# Antibody substitutions against an NlpC/P60 domain-containing protein

The target was an NlpC/P60 domain-containing protein from an unclassified Desulfotomaculum.

Target sequence: MQYKTGTNVDSIADLKKGDLVFFATDAPKPDITHVGIYIGAGRFIHAANKKEGTIISKLEEPKYLSAFRGGRRFL

Starting antibody Fv, numbered sequentially along each chain: VH: QVQLVQSGAEVKKTGSSVKVSCKASGYSFTDMDSHWVRQAPGQALEWMGHFYIRPGYIKYNDKFKGRVTLTVDRSMSTAYMELSSLRSEDTAMYYCKTKYNGDVYWGQGTMVTVSS VL: DIVMTQSPDSLAVSLGERATINCKSSQSLLDREDGKNFLTWYQQKPGQPPKLLIYWASTRASGVPDRFSGSGSGTDFTLTISSLQAEDVAVYYCQNEYSSVLTFGQGTKVEIK

All structures and binding effects described here were computed, and only experiments could confirm them.

## The CDR1 and CDR3 loops

The first trial combined VH D33E with VL R32S, and computed binding went down. VH E33 reached target S66 with a hydrogen bond, but the serine gave up the arginine's salt bridge to target E52. Nearby, VL E33 now lay close to that same acid, a possible source of repulsion.

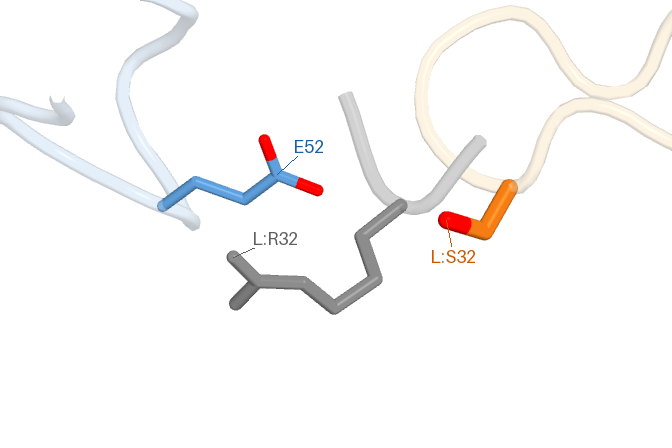
VL R32S beside target E52, with the old side chain gray, the new one orange and target residues blue. Only one of the repeated predictions is pictured each time, with dashes for its possible hydrogen bonds; a bond that most other predictions lack is treated as absent in the text.

With VH G102I and VL L102F, predicted binding was improved, and this design became the incumbent. The isoleucine packed against target A27, where glycine had made no steady contact, and the phenylalanine rested on target P62, which leucine had only grazed. Added nonpolar contact may have helped, as may a new salt bridge from VH R54 to target D10.

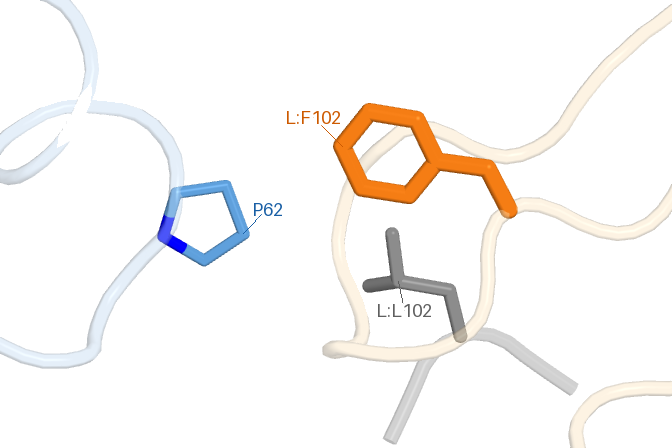
VL L102F beside target P62.

Trial 3 introduced VL D31N and VL S99R, which reduced predicted binding. The arginine formed a salt bridge with target E61, but the neutral asparagine lost the aspartate's bridge to target K63. The new charge pair apparently did not make up for this and other lost contacts.

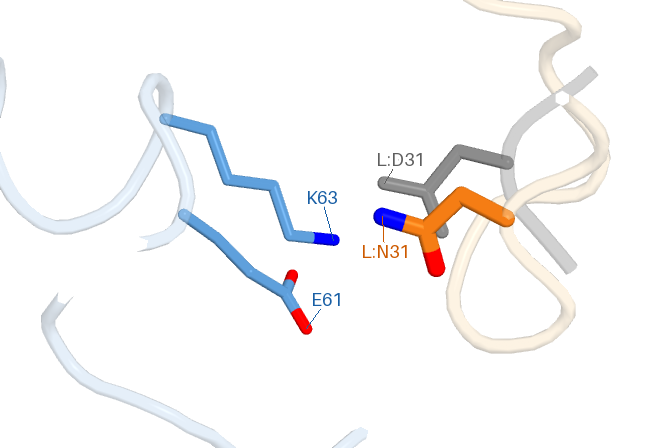
VL D31N with target E61 and K63.

## The VH loops and the surface around target L65

VH Y57L and VH Y100A together lowered computed binding. Leucine kept the tyrosine's contact with target L65 but not with E60, suggesting that the longer aromatic side chain spanned this surface better. VH position 100 was peripheral both before and after.

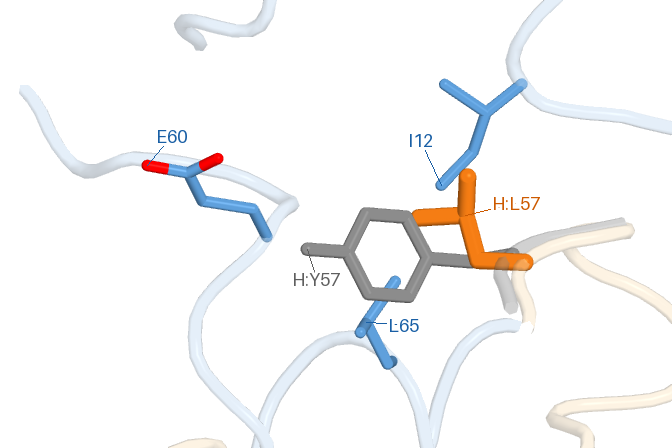
VH Y57L with target I12, E60 and L65.

In trial 5, VH D31E, R54N and Y100G sent computed binding sharply down, and the antibody could no longer be placed reliably. In the incumbent, VH D31 had rested against target R69, while VH R54 had paired with target D10 and lain along F68 and R69. Asparagine has neither the charge nor the reach of arginine, although its effect was not isolated.

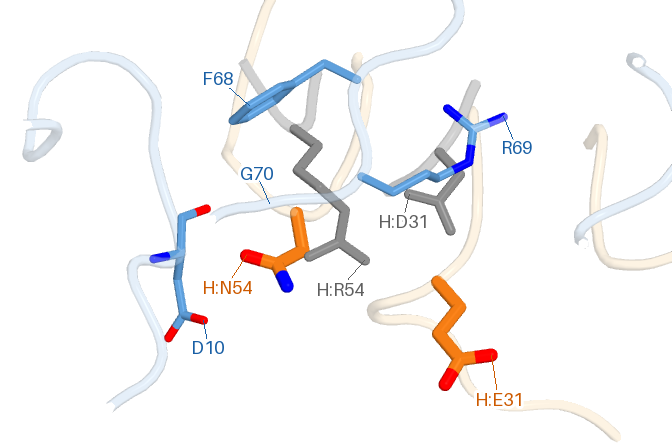
VH R54N and D31E with target D10, F68, R69 and G70.

Predicted binding was also greatly reduced by VH D33Q with VH P55M, which left the pose uncertain. The aspartate had hydrogen-bonded to target S66. The proline had nestled against target I12, L65 and F68, with a backbone-to-backbone hydrogen bond to I12. Its rigid ring may have held the loop in a shape that methionine could not maintain.

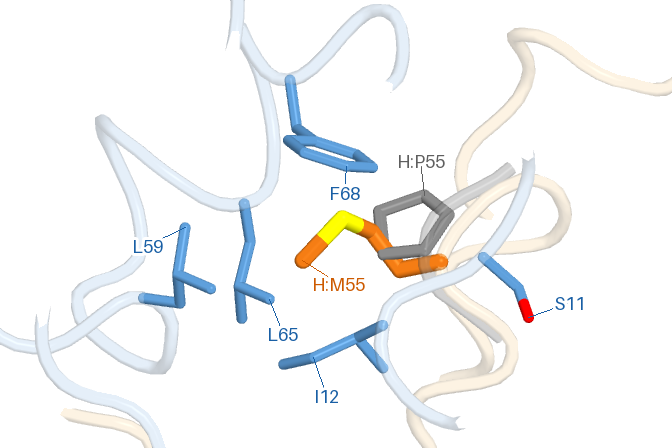
VH P55M with target S11, I12, L59, L65 and F68.

## The contacts with target K63, S66 and R69

Trial 7 paired VL D31N with VL R32S, and computed binding fell. The asparagine hydrogen-bonded to target E61 in place of the salt bridge to K63, and VL F38 also lost its packing on that lysine. VL position 32 only brushed target E52 with either side chain, so the losses around K63 seemed the likelier explanation.

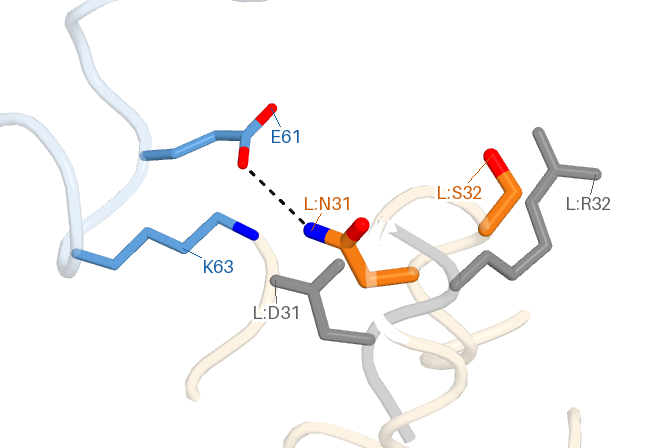
VL D31N and R32S with target E61 and K63.

VH Y52I and VL D34N caused a large drop in predicted binding, with no dependable pose. The tyrosine had covered target L65 and S66, and the aspartate had formed another salt bridge with target K63. Losing either the broad ring or the negative charge could have been responsible.

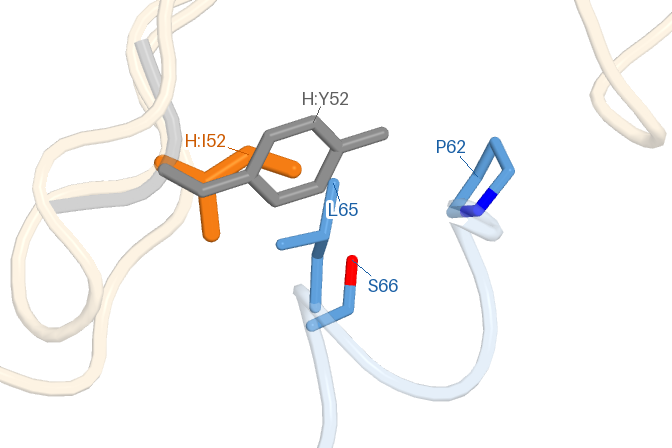
VH Y52I with target P62, L65 and S66.

When VH R54W was combined with VH I102Y, computed binding went far down and the complex was again unresolved. Tryptophan could not supply the arginine's salt bridge to target D10, and tyrosine may have been too bulky where isoleucine had met target A27.

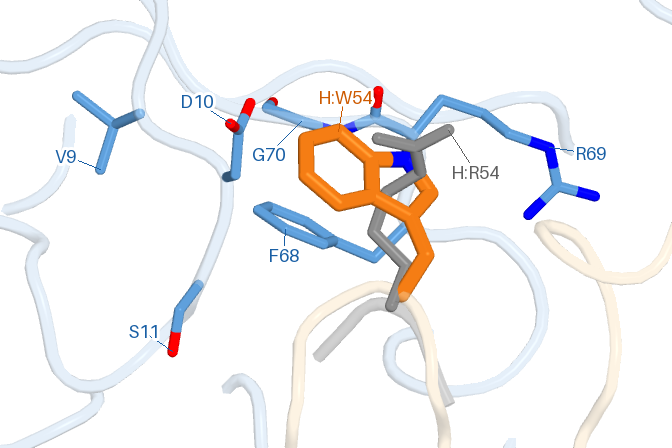
VH R54W with target V9, D10, S11, F68, R69 and G70.

Trial 10 brought together VH D31E, VH Y52N and VL S99A, and predicted binding was much reduced. The pose shifted: VH N52 retained target L65 but not S66, VH E31 scarcely reached target R69, and VH D33 lost its hydrogen bond to S66. VL position 99 remained marginal. As in trial 8, the tyrosine ring may have been needed to seat the antibody.

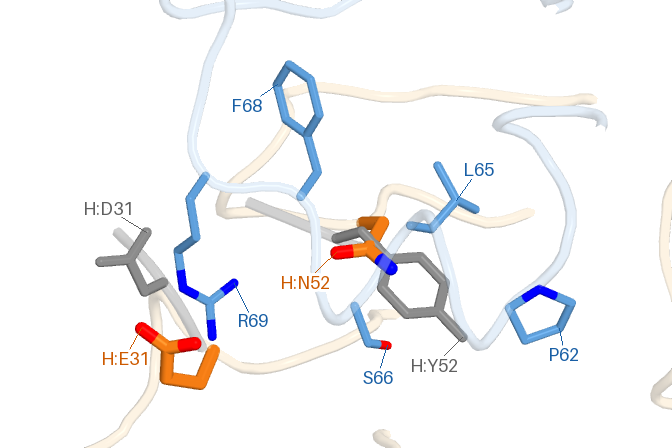
VH Y52N and D31E with target P62, L65, S66, F68 and R69.

Computed binding went up with VH D33E, VL Y98L and VL S99T, and all three were carried forward. The glutamate preserved the hydrogen bond to target S66, while both VL positions still only skimmed target P62. The contacts did not explain the gain, particularly as the salt bridges from VH R54 and R74 to target D10 disappeared.

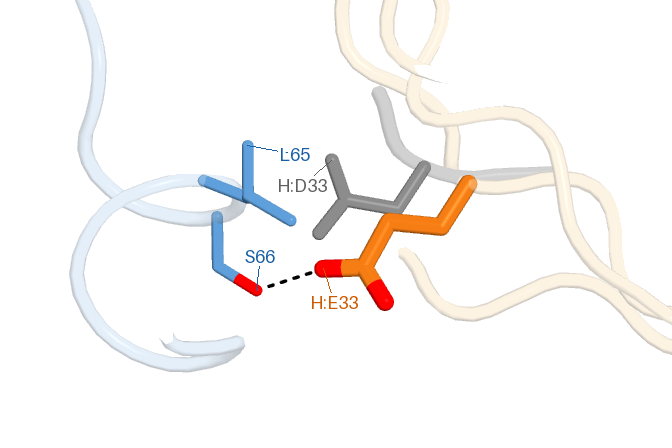
VH D33E with target L65 and S66.

## CDR-H2 and CDR-L1

VH P55Y with VH Y57W reduced predicted binding severely and yielded no trustworthy pose. The original residues had together covered target I12, E60, L65 and F68. Larger rings may have crowded this patch, or removing the proline may have disturbed the backbone hydrogen bond to I12.

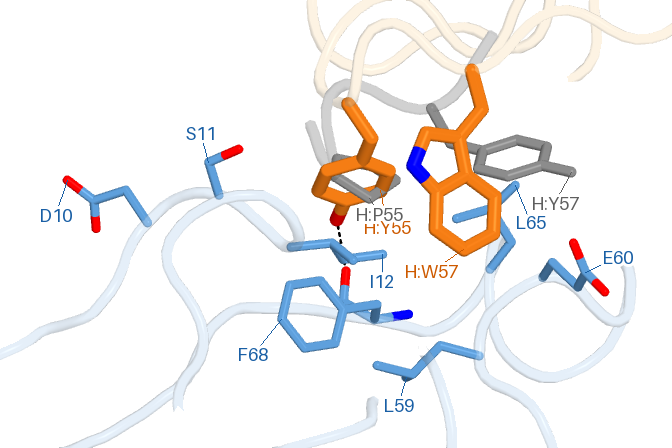
VH P55Y and Y57W with target D10, S11, I12, L59, E60, L65 and F68.

After VH G56N, VL R32S and VL F38Y, predicted binding was essentially unchanged, and the incumbent was retained. The tyrosine packed on target K63 as phenylalanine had, while the asparagine and serine made only glancing contact with target S11 and E52, respectively. The salt bridges to target D10 returned without a net benefit.

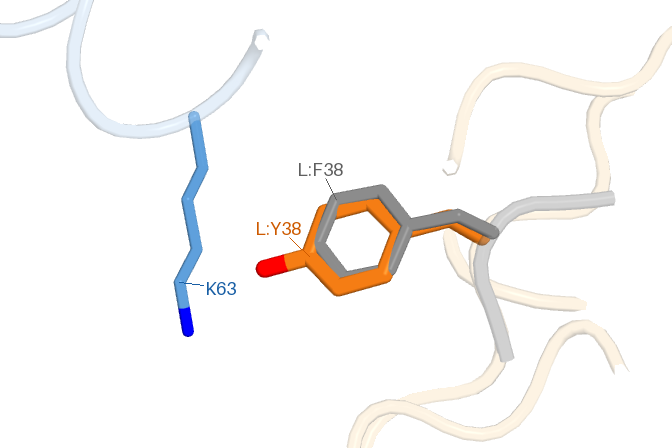
VL F38Y beside target K63.

Trial 14 tested VH E33N, VH P55N and VL E33D, and computed binding dropped steeply. VH N33 no longer held target S66, and VH N55 exchanged the backbone bond with target I12 for a hydrogen bond to the backbone of L65. VL D33 kept its bonds to target N49 and Y64 but lost the salt bridge to K63, plausibly because aspartate is shorter than glutamate.

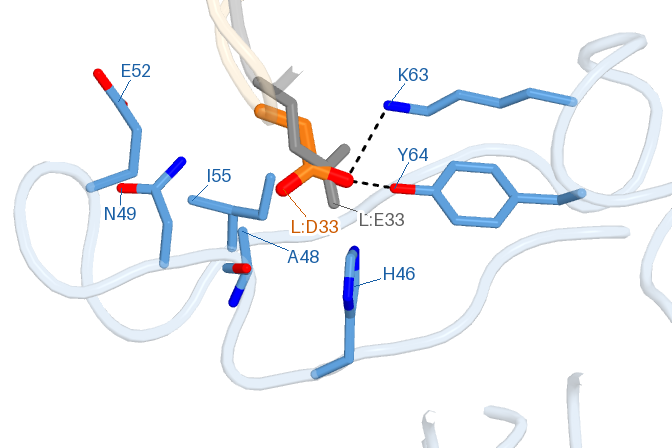
VL E33D with target H46, A48, N49, E52, I55, K63 and Y64.

The combination of VH R54F, VH Y57W and VL L98G left predicted binding far lower. Both new rings kept their predecessors' packing partners, and phenylalanine even removed a like-charge encounter with target R69. However, VH P55 slipped off target L65 and VH N101 off target A27. These modest changes did not readily account for so large a fall, although glycine might have loosened CDR-L3.

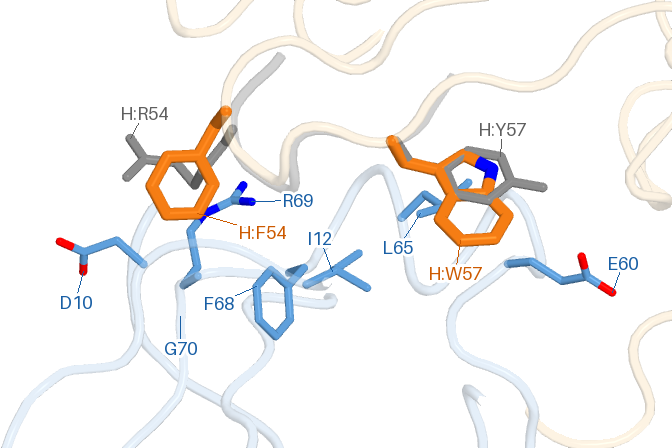
VH R54F and Y57W with target D10, I12, E60, L65, F68, R69 and G70.

## CDR-L3 and the VH loops near target E60

VH S34A and VL F102P improved predicted binding and were adopted into the incumbent. Neither new residue touched the target steadily, and the phenylalanine's packing on target P62 was lost. VL S100, however, regained a hydrogen bond and packing with target E60, which suggested an indirect effect on loop shape.

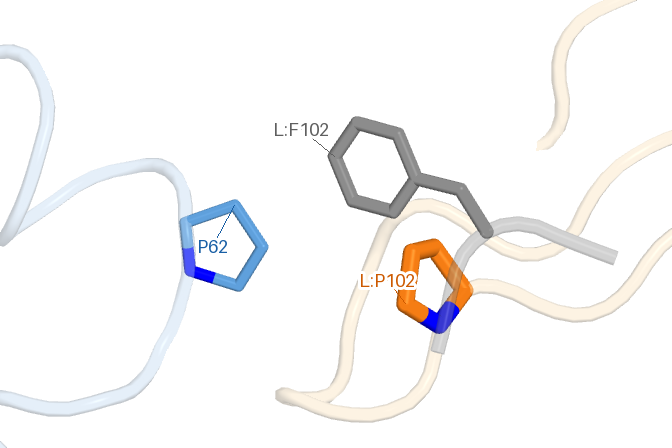
VL F102P beside target P62.

Computed binding declined with VH Y57K and VL E33D. Lysine packed on target I12 and L65 but, despite its complementary charge, did not replace the tyrosine's hydrogen bond to E60. VL S100 let go of E60 too. The shorter VL D33 lost target A48, K63 and Y64, and sat near the like-charged target E52.

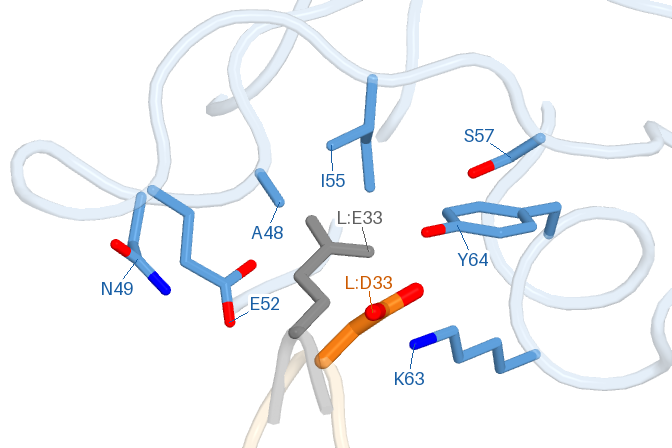
VL E33D with target A48, N49, E52, I55, S57, K63 and Y64.

In trial 18, VH E33Y and VH P55G reduced predicted binding greatly, and no credible pose emerged. The glutamate had hydrogen-bonded to target S66, where tyrosine may have fitted poorly. Glycine offered neither the rigidity of proline nor a ring to pack against target I12, L65 and F68.

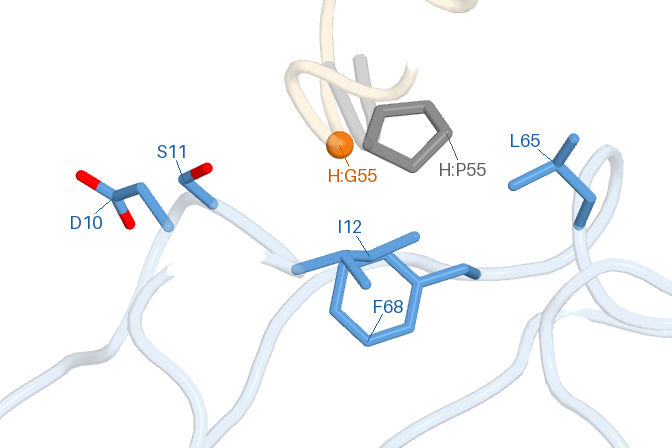
VH P55G with target D10, S11, I12, L65 and F68.

## What the target asks of a binder

The best design came from trial 16. Relative to the start, it carried VH D33E, S34A and G102I with VL Y98L, S99T and L102P. Its predicted binding was far better, and its interface was modelled with confidence.

Final sequence: VH: QVQLVQSGAEVKKTGSSVKVSCKASGYSFTDMEAHWVRQAPGQALEWMGHFYIRPGYIKYNDKFKGRVTLTVDRSMSTAYMELSSLRSEDTAMYYCKTKYNIDVYWGQGTMVTVSS VL: DIVMTQSPDSLAVSLGERATINCKSSQSLLDREDGKNFLTWYQQKPGQPPKLLIYWASTRASGVPDRFSGSGSGTDFTLTISSLQAEDVAVYYCQNELTSVPTFGQGTKVEIK

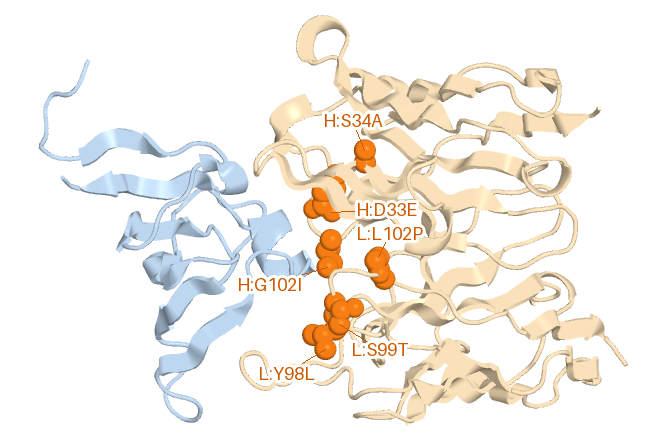
The whole final complex, with the target pale blue, the binder pale orange and side chains that differ from the start as orange spheres.

The predictions favored a closely fitting CDR-H2 over target I12, L65 and F68. VH P55 supplied a compact ring and a backbone hydrogen bond, VH Y52 covered target L65 and S66, and VH Y57 linked L65 to E60. Arginine was preferred at VH 54, although its salt bridge to target D10 appeared dispensable. Designs that replaced any of these residues had lower computed binding, even when the replacement was a large aromatic.

Around target K63, the predictions favored acids at VL 31, 33 and 34, with phenylalanine or tyrosine at VL 38. Glutamate at VL 33 had the length to engage both K63 and Y64. At the margins, an acid at VH 33 suited target S66, and VL S100 served target E60.

The changes to avoid, on these predictions, were neutralizing or shortening the acids around K63 and replacing the proline or tyrosines of CDR-H2. Gains came instead from positions bordering these contacts. Because substitutions were always tested in combination, these preferences remained inferences.